# Shaping a nanobody against a YraN family protein

A protein surface that mixes nonpolar side chains, charged groups and exposed backbone poses a chemical problem: a binder has to cover the greasy parts while giving a partner to each polar group it buries. Here that surface belongs to a YraN family protein from Alicyclobacillus, and the binder is a nanobody.

Target sequence: MSTRGGGSRAALGKLGETFACQYLQRSLGWSIYATNWRCKSGELDIVAVDGDWLVVVEVKTRSNQAYGTPLEAVHLQKVRRLRRTVAEFLSGAAPALRRALDVRFDVIGLYVRKGTVTHVEHIRHAVEAV

Starting nanobody: QVQLQESGGGLVQPGGSLRLSCAASGDISNILVLGWYRQSPGKQRELVATIASTGRTHHVYSVKGRFTISRENAKNAWYLQMNSLKPEDTGVYYCHAALSGGRHSWGQGTQVTVSS

Folding the sequences together gives this model.
């Protein structure tokens, strides 16, 4: 029995995060440090390490958009919340990484049709790190 | 699943040098960042230096120019070369690894004493 709206946001979100982790590890060779990390300031979907970069990855899953639809730019208010959340992450959960790595934000857009990821759009440096 | 063993501590006069070593065993490929920390009497443990798996290093201001963190890939070993030692460098020095998956590993510590 398929869920009513089973390809809806919750199921798509979990599918997308699982796929994104596999993509980062298998296709790019990145190391996953944390997933779904939360604090009062917000949430980080994936925290990964790529060489000298600690990469905070936001995953967006799309099920009914045409190919080539641009990923949305990260909204300024979300950028401020994200930076605060990363600062809390580095001070609390990952202090060893704070001095060793530079921080950047990426967005991964996944296009899903009939439960299958058909296209991956990976925007690196989606938010300019200072 | 990473084990760290420090060595090389001891007693040294001000201005002297020591070289600390950190030997790693286990799932060494999981090490993302290795760091040296120190804890002086009555103080919290503080970062001294880090080295990323790429070889990129950072040193805190108080040791910059005097201490050098390095890695010898062939031996799975990391070093902290400490030159121009001062009494305020006295403390227990710890090797620390930040690992993939958010795990951490600490060594047992080695004593460094700088006394006139």
């Amino acid at each position: 029995m398929s869920t009513r709206g089973g390809g809806s946001r919750a199921a798509l979100g979990k599918l997308g995060e699982t796929f994104a982790c596999q993509y980062l590890q298998r296709s790019l060779g990145w190391s996953i440090y944390a997933t779904n990390w939360r604090c009062k300031s917000g949430e980080l979907d994936i925290v990964a390490v790529d060489g000298d970069w600690l990469v905070v990855v936001e995953v967006k899953t799309r099920s009914n958009q045409a190919y080539g639809t641009p990923l949305e730019a990260v909204h300024l208010q979300k950028v401020r919340r994200l930076r605060r959340t990363v600062a809390e992450f580095l001070s609390g959960a990952a202090p060893a990484l704070r001095r060793a790595l530079d921080v950047r934000f990426d967005v991964i857009g996944l296009y899903v049709r009939k439960g299958t990821v058909t296209h991956v759009e990976h925007i690196r440096h989606a938010v300019e790190a200072v | 699943q990473v084990q760290l063993q420090e060595s090389g501590g001891g007693l040294v006069q001000p201005g002297g040098s020591l070289r600390l070593s950190c030997a790693a065993s286990g799932d060494i490929s999981n090490i993302l960042v290795l760091g040296w920390y120190r804890q002086s009497p009555g103080k919290q443990r503080e970062l001294v230096a880090t080295i990323a798996s790429t070889g990129r290093t950072h040193h805190v201001y108080s040791v910059k120019g005097r201490f050098t963190i390095s890695r010898e890939n062939a031996k799975n070993a990391w070093y902290l070369q400490m030159n121009s030692l001062k009494p305020e460098d006295t403390g227990v020095y710890y090797c620390h690894a930040a690992l993939s998956g958010g795990r951490h590993s600490w060594g047992q510590g080695t004593q460094v004493t700088v006394s006139s």

The structures and binding effects described here come from prediction, not from measurement. Numbering runs sequentially along each chain and follows no antibody scheme. Each step makes substitutions in the parent, the best design so far. The starting nanobody has no reliably modelled position on the target.

## Step 1

Q: What does L32H/G102T, in the binder's CDR1 and CDR3 loops, do?

A: It ranks lower and is dropped. Neither design docks reliably, so contacts cannot explain the difference.

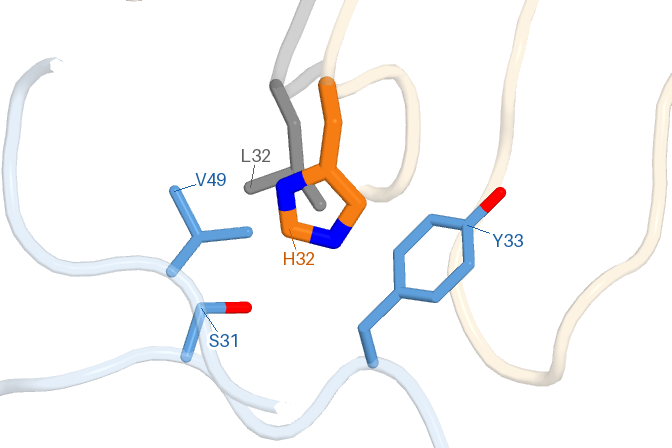
L32H near target S31, Y33 and V49, with the old side chain gray, the new one orange and target residues blue. In every panel, a dashed line is a polar contact in that particular model; the discussion ignores those that don't recur across predictions.

## Step 2

Q: How does A98V/G102A, both in CDR3, fare?

A: It is predicted to bind better and becomes the parent. A defined pose emerges, with binder V98 against target Y33 and L97. Binder A102 also touches Y33, and their backbones hydrogen-bond. Modest nonpolar additions plausibly suit this hydrophobic patch, though neither substitution is tested alone.

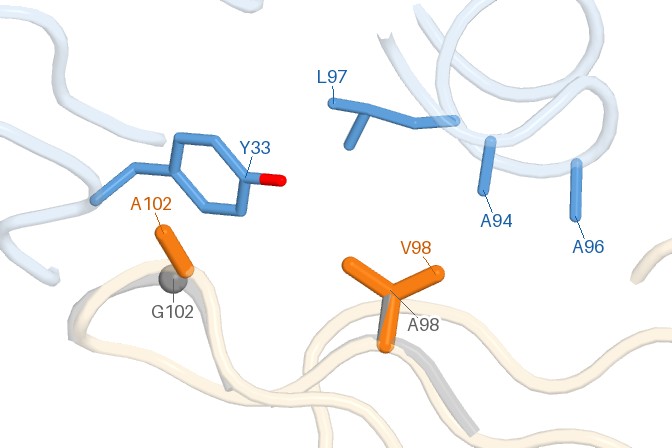
A98V/G102A with target Y33, A96 and L97.

## Step 3

Q: What follows from T54A/V98F, in CDR2 and CDR3?

A: The predicted effect is strongly negative, and the parent stays. No dependable pose remains. Binder T54 had touched target G51 and D52 and hydrogen-bonded to D52, which alanine's side chain cannot do. Phenylalanine may also be too large for valine's place against target Y33 and L97.

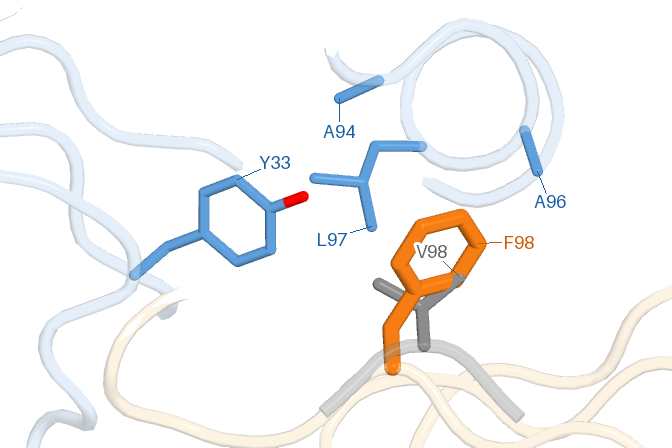
V98F with target Y33, A96 and L97.

## Step 4

Q: What does H58R in CDR2 do?

A: By the model, this design is far more likely to bind, and it becomes the parent. Both side chains rest against target R99, but contacts grow nearby: binder T50 meets target R99 and A100, and the backbone of binder H59 hydrogen-bonds to R99. Arginine may help seat CDR2 on this helix. In later models it also forms a salt bridge with target D102.

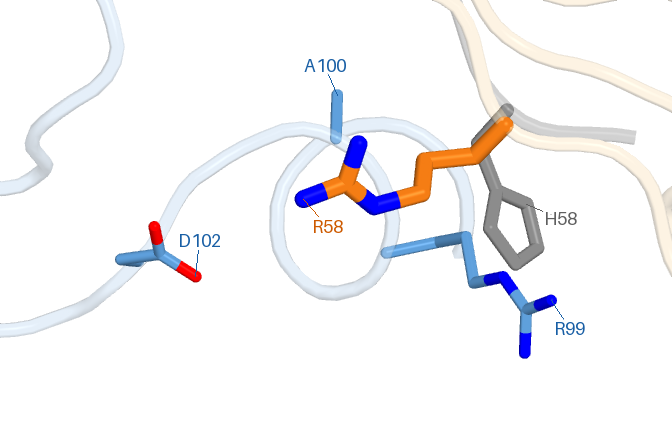
H58R with target R99, A100 and D102.

## Step 5

Q: How does N30S in CDR1 compare?

A: Predicted binding is about the same, so N30 stays. Neither side chain keeps steady contact with the target. A backbone hydrogen bond appears between binder G101 and target Y33, without evident benefit.

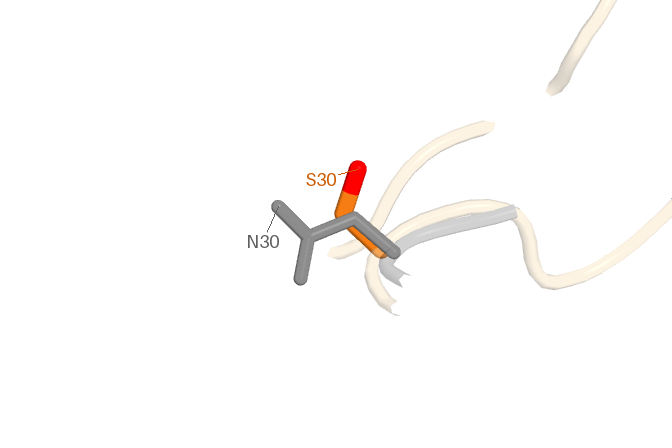
N30S, with no target residue near enough to draw.

## Step 6

Q: What happens with L32R/R58P, in CDR1 and CDR2?

A: The modelled interface deteriorates sharply, and the pair is discarded. The nanobody docks differently: its position 32 trades target V49 for E128, and its position 58 leaves target R99 for D52, W53 and D102. A charge may be unwelcome beside nonpolar V49, and proline may distort the binder's backbone.

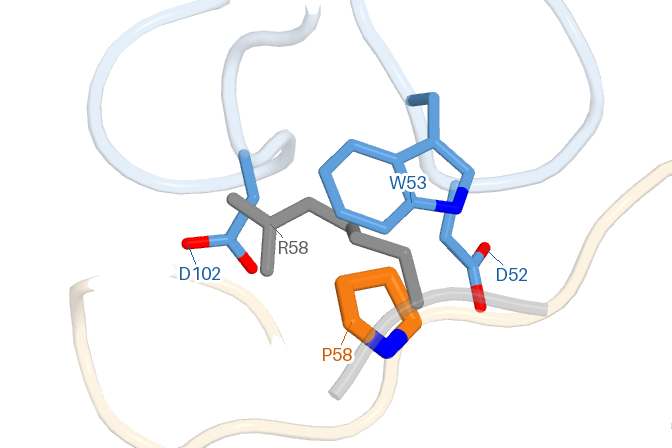
R58P with target D52, W53 and D102, the old binder laid onto the new pose.

## Step 7

Q: How does L32V/T50V, in CDR1 and CDR2, fare?

A: It ranks lower, leaving the parent in place. Binder V32 still reaches target V49, and binder V50 keeps threonine's contacts with target A96, R99 and A100. Binder R58 loses target R99, while the G101 backbone bond from step 5 reappears. The shorter side chain at 32 or the missing hydroxyl at 50 could be responsible.

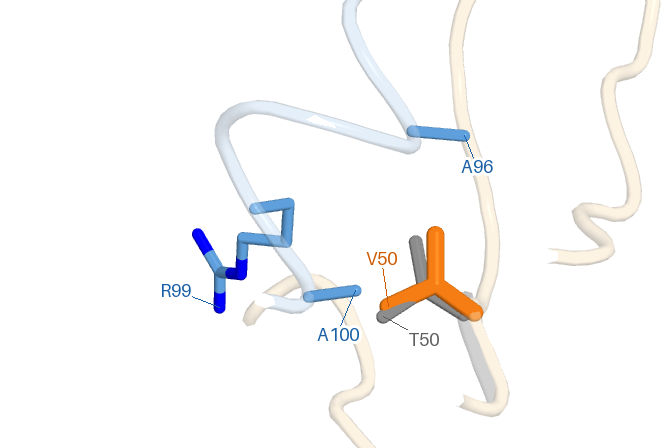
T50V with target A96, R99 and A100.

## Step 8

Q: What does H59F in CDR2 do?

A: The ranking hardly moves, and H59 is retained. This position bonds to target R99 through its backbone, which phenylalanine can do equally well. Binder R58 loses its packing against R99 at no clear cost.

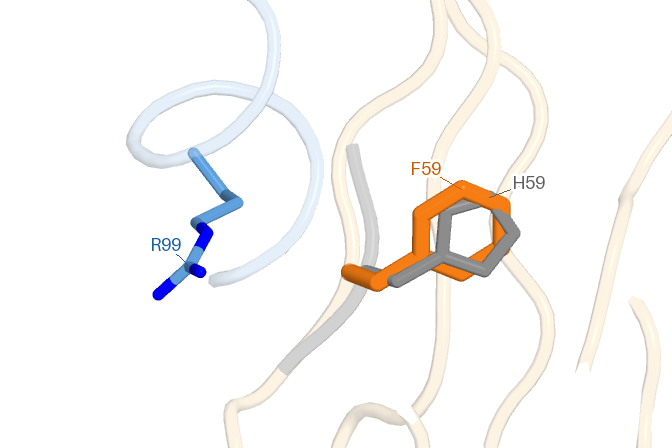
H59F beside target R99.

## Step 9

Q: And S100N in CDR3?

A: The predicted effect is neutral, so the parent stands. Both serine and asparagine only graze target S31 and I32, and the larger polar group finds no new partner.

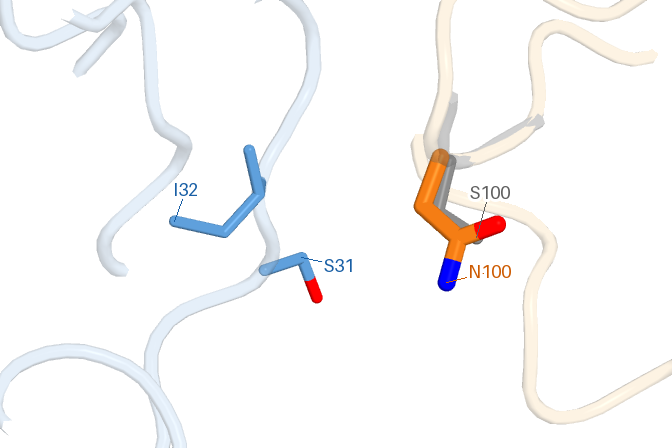
S100N with target S31 and I32.

## Step 10

Q: What comes of S100P/G101L, both in CDR3?

A: The modelled interface improves, and this becomes the parent. Binder P100 still just brushes target S31 and I32. Binder L101 makes backbone hydrogen bonds with target I32 and Y33, where glycine bonded only to I32. That extra bond arose in steps 5 and 7 without a gain, so it is unlikely to be the whole explanation. Adding proline and removing glycine may together stiffen the loop against the target strand.

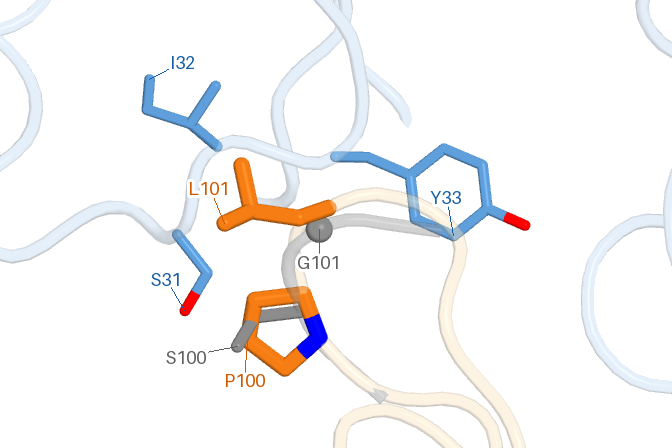
S100P/G101L with target S31, I32 and Y33.

## Step 11

Q: How does T50I in CDR2 compare?

A: It is predicted to bind much worse and is set aside. Isoleucine touches the same target A96, R99 and A100, but other contacts vanish: binder V33 with target L101, binder Y37 packing with target A96, and binder R56 with the target D52 backbone. Extra bulk may push the helix away, although valine's result in step 7 leaves open a role for the hydroxyl.

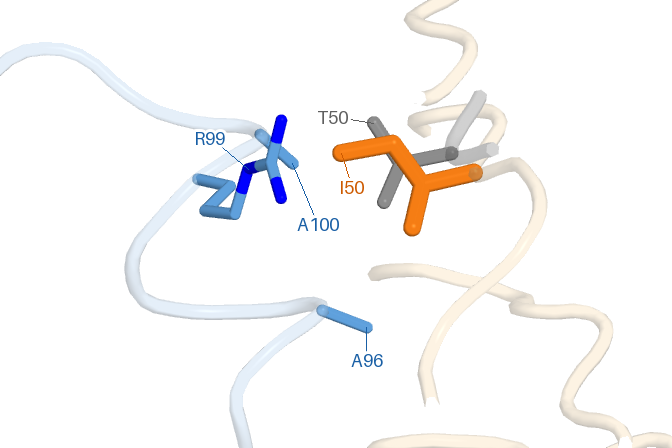
T50I with target A96, R99 and A100.

## Step 12

Q: What does L101M in CDR3 do?

A: Predicted binding is essentially unchanged, and L101 remains. Methionine preserves both backbone bonds to target I32 and Y33 and adds packing on I32. The backbone pairing seems to matter more than which hydrophobic side chain sits here.

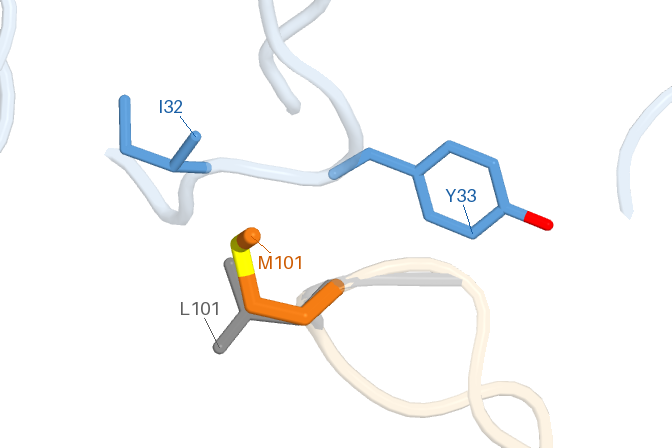
L101M with target I32 and Y33.

## Step 13

Q: What follows from L32M/G35D, both in CDR1?

A: The design ranks far lower and is dropped. Binder M32 extends from target V49 to S31 and Y33, and binder H104 gains a hydrogen bond to Y33. Binder D35, like glycine, scarcely meets target A96. However, binder V33 loses target A96, and binder Y37 loses both target P95 and its bond to the A96 backbone. A carboxylate may fit poorly beneath this nonpolar helix face, though methionine could contribute.

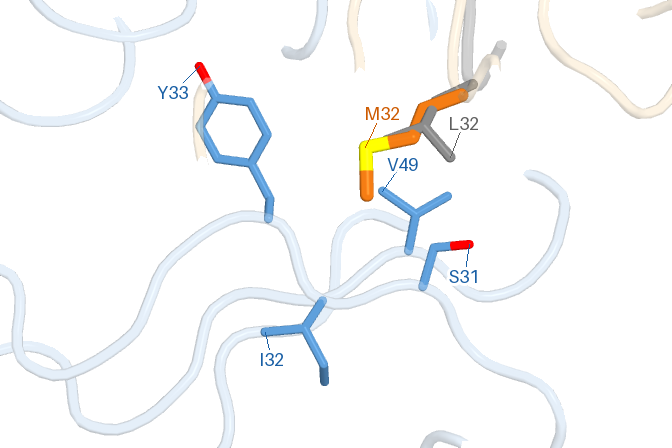
L32M with target S31, I32, Y33 and V49.

## Step 14

Q: How does A102S in CDR3 fare?

A: It ranks about level, so A102 is kept. Serine retains the packing and backbone pairing with target Y33 and adds a hydrogen bond to that residue's backbone. The new bond may only repay the cost of taking a hydroxyl out of water.

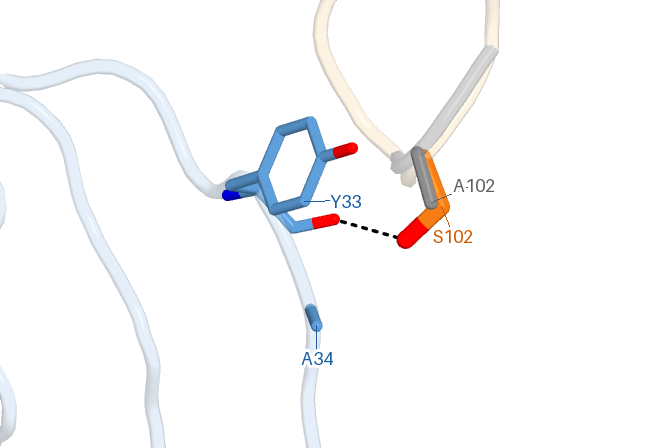
A102S with target Y33 and A34.

## Step 15

Q: What does R56S in CDR2 do?

A: The model makes binding far less likely, and R56 stays. Arginine had formed salt bridges with target D52 and D102 and hydrogen bonds to the backbones of target D52 and A100. Serine has neither the reach nor the charge for this. The pose shifts, binder S56 bonds to target E88 instead, and binder Y37 loses target P95 and A96. This lone substitution suggests that R56 anchors the interface.

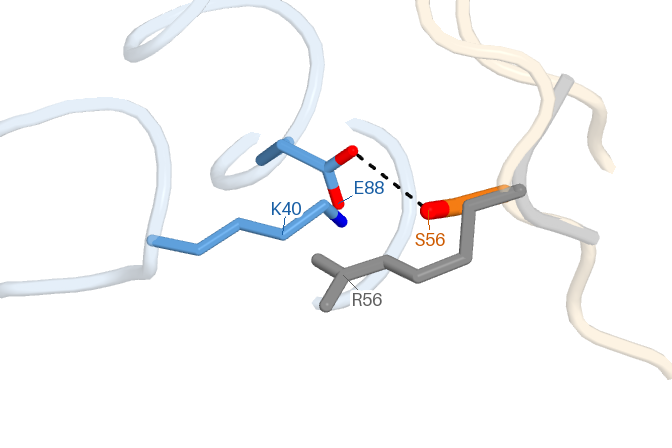
R56S with target K40 and E88, the old binder laid onto the new pose.

## Step 16

Q: What happens with G35I/T54E, in CDR1 and CDR2?

A: The predicted effect is large and negative, so the parent is unchanged. Binder I35 now presses on target A96, but binder V33 and Y37 lose the same helix contacts as in step 13. Binder E54 keeps target G51 and loses D52, which binder A52 now touches. Crowding at 35 and repulsion between E54 and target D52 are both plausible.

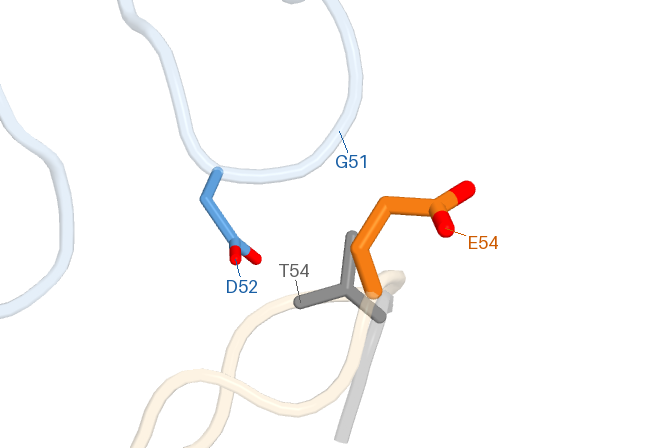
T54E with target G51 and D52.

## Step 17

Q: How does L32F/R58Y, in CDR1 and CDR2, compare?

A: It is predicted to bind far worse and is not kept. Binder F32 adds target S31 and Y33 to its V49 contact, and binder H104 bonds to Y33. Binder Y58 still lies against target R99 but cannot make arginine's salt bridge with target D102. Binder T50 loses target R99 and A100, and binder R56 loses its bond to the D52 backbone. Either the lost charge or the bulkier ring at 32 could unseat CDR2.

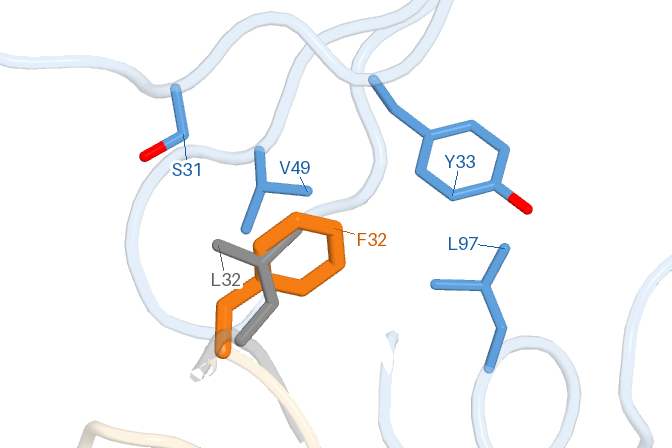
L32F with target S31, Y33, V49 and L97.

## What this target wants

The best design is the parent from step 10, carrying H58R/A98V/S100P/G101L/A102 in place of the starting H58, A98, S100, G101 and G102. It ranks far higher than the start, and its interface is modelled with confidence.

Final nanobody: QVQLQESGGGLVQPGGSLRLSCAASGDISNILVLGWYRQSPGKQRELVATIASTGRTRHVYSVKGRFTISRENAKNAWYLQMNSLKPEDTGVYYCHAVLPLARHSWGQGTQVTVSS

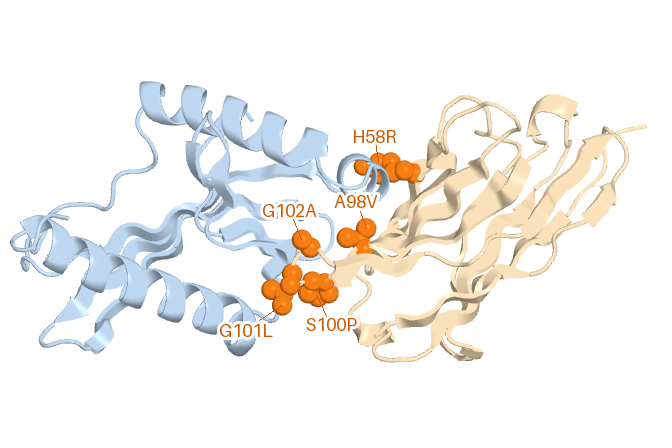
The final complex, with the target pale blue, the binder pale orange and side chains that differ from the start as orange spheres.

The predictions favor long, positive side chains facing target D52 and D102, supplied by binder R56 and R58, with a small hydrogen-bonding T54 beside D52. They favor a close fit along the target helix from P95 to A100, made by binder V33, Y37, L47 and T50 and by the backbone of H59.

At the target's strands, they favor moderate nonpolar side chains: binder L32 against target V49, and binder V98 against target Y33 and L97. Binder L101 and A102 pair their backbones with target I32 and Y33, and tolerate methionine and serine respectively.

The clearest changes to avoid, by the model, are serine at binder position 56 and isoleucine at 50. Replacing L32, G35, T54, R58 or V98 also accompanies worse predictions, though only in pairs. Throughout, the predictions favor preserving the helix fit and the salt bridges over adding contacts at their expense.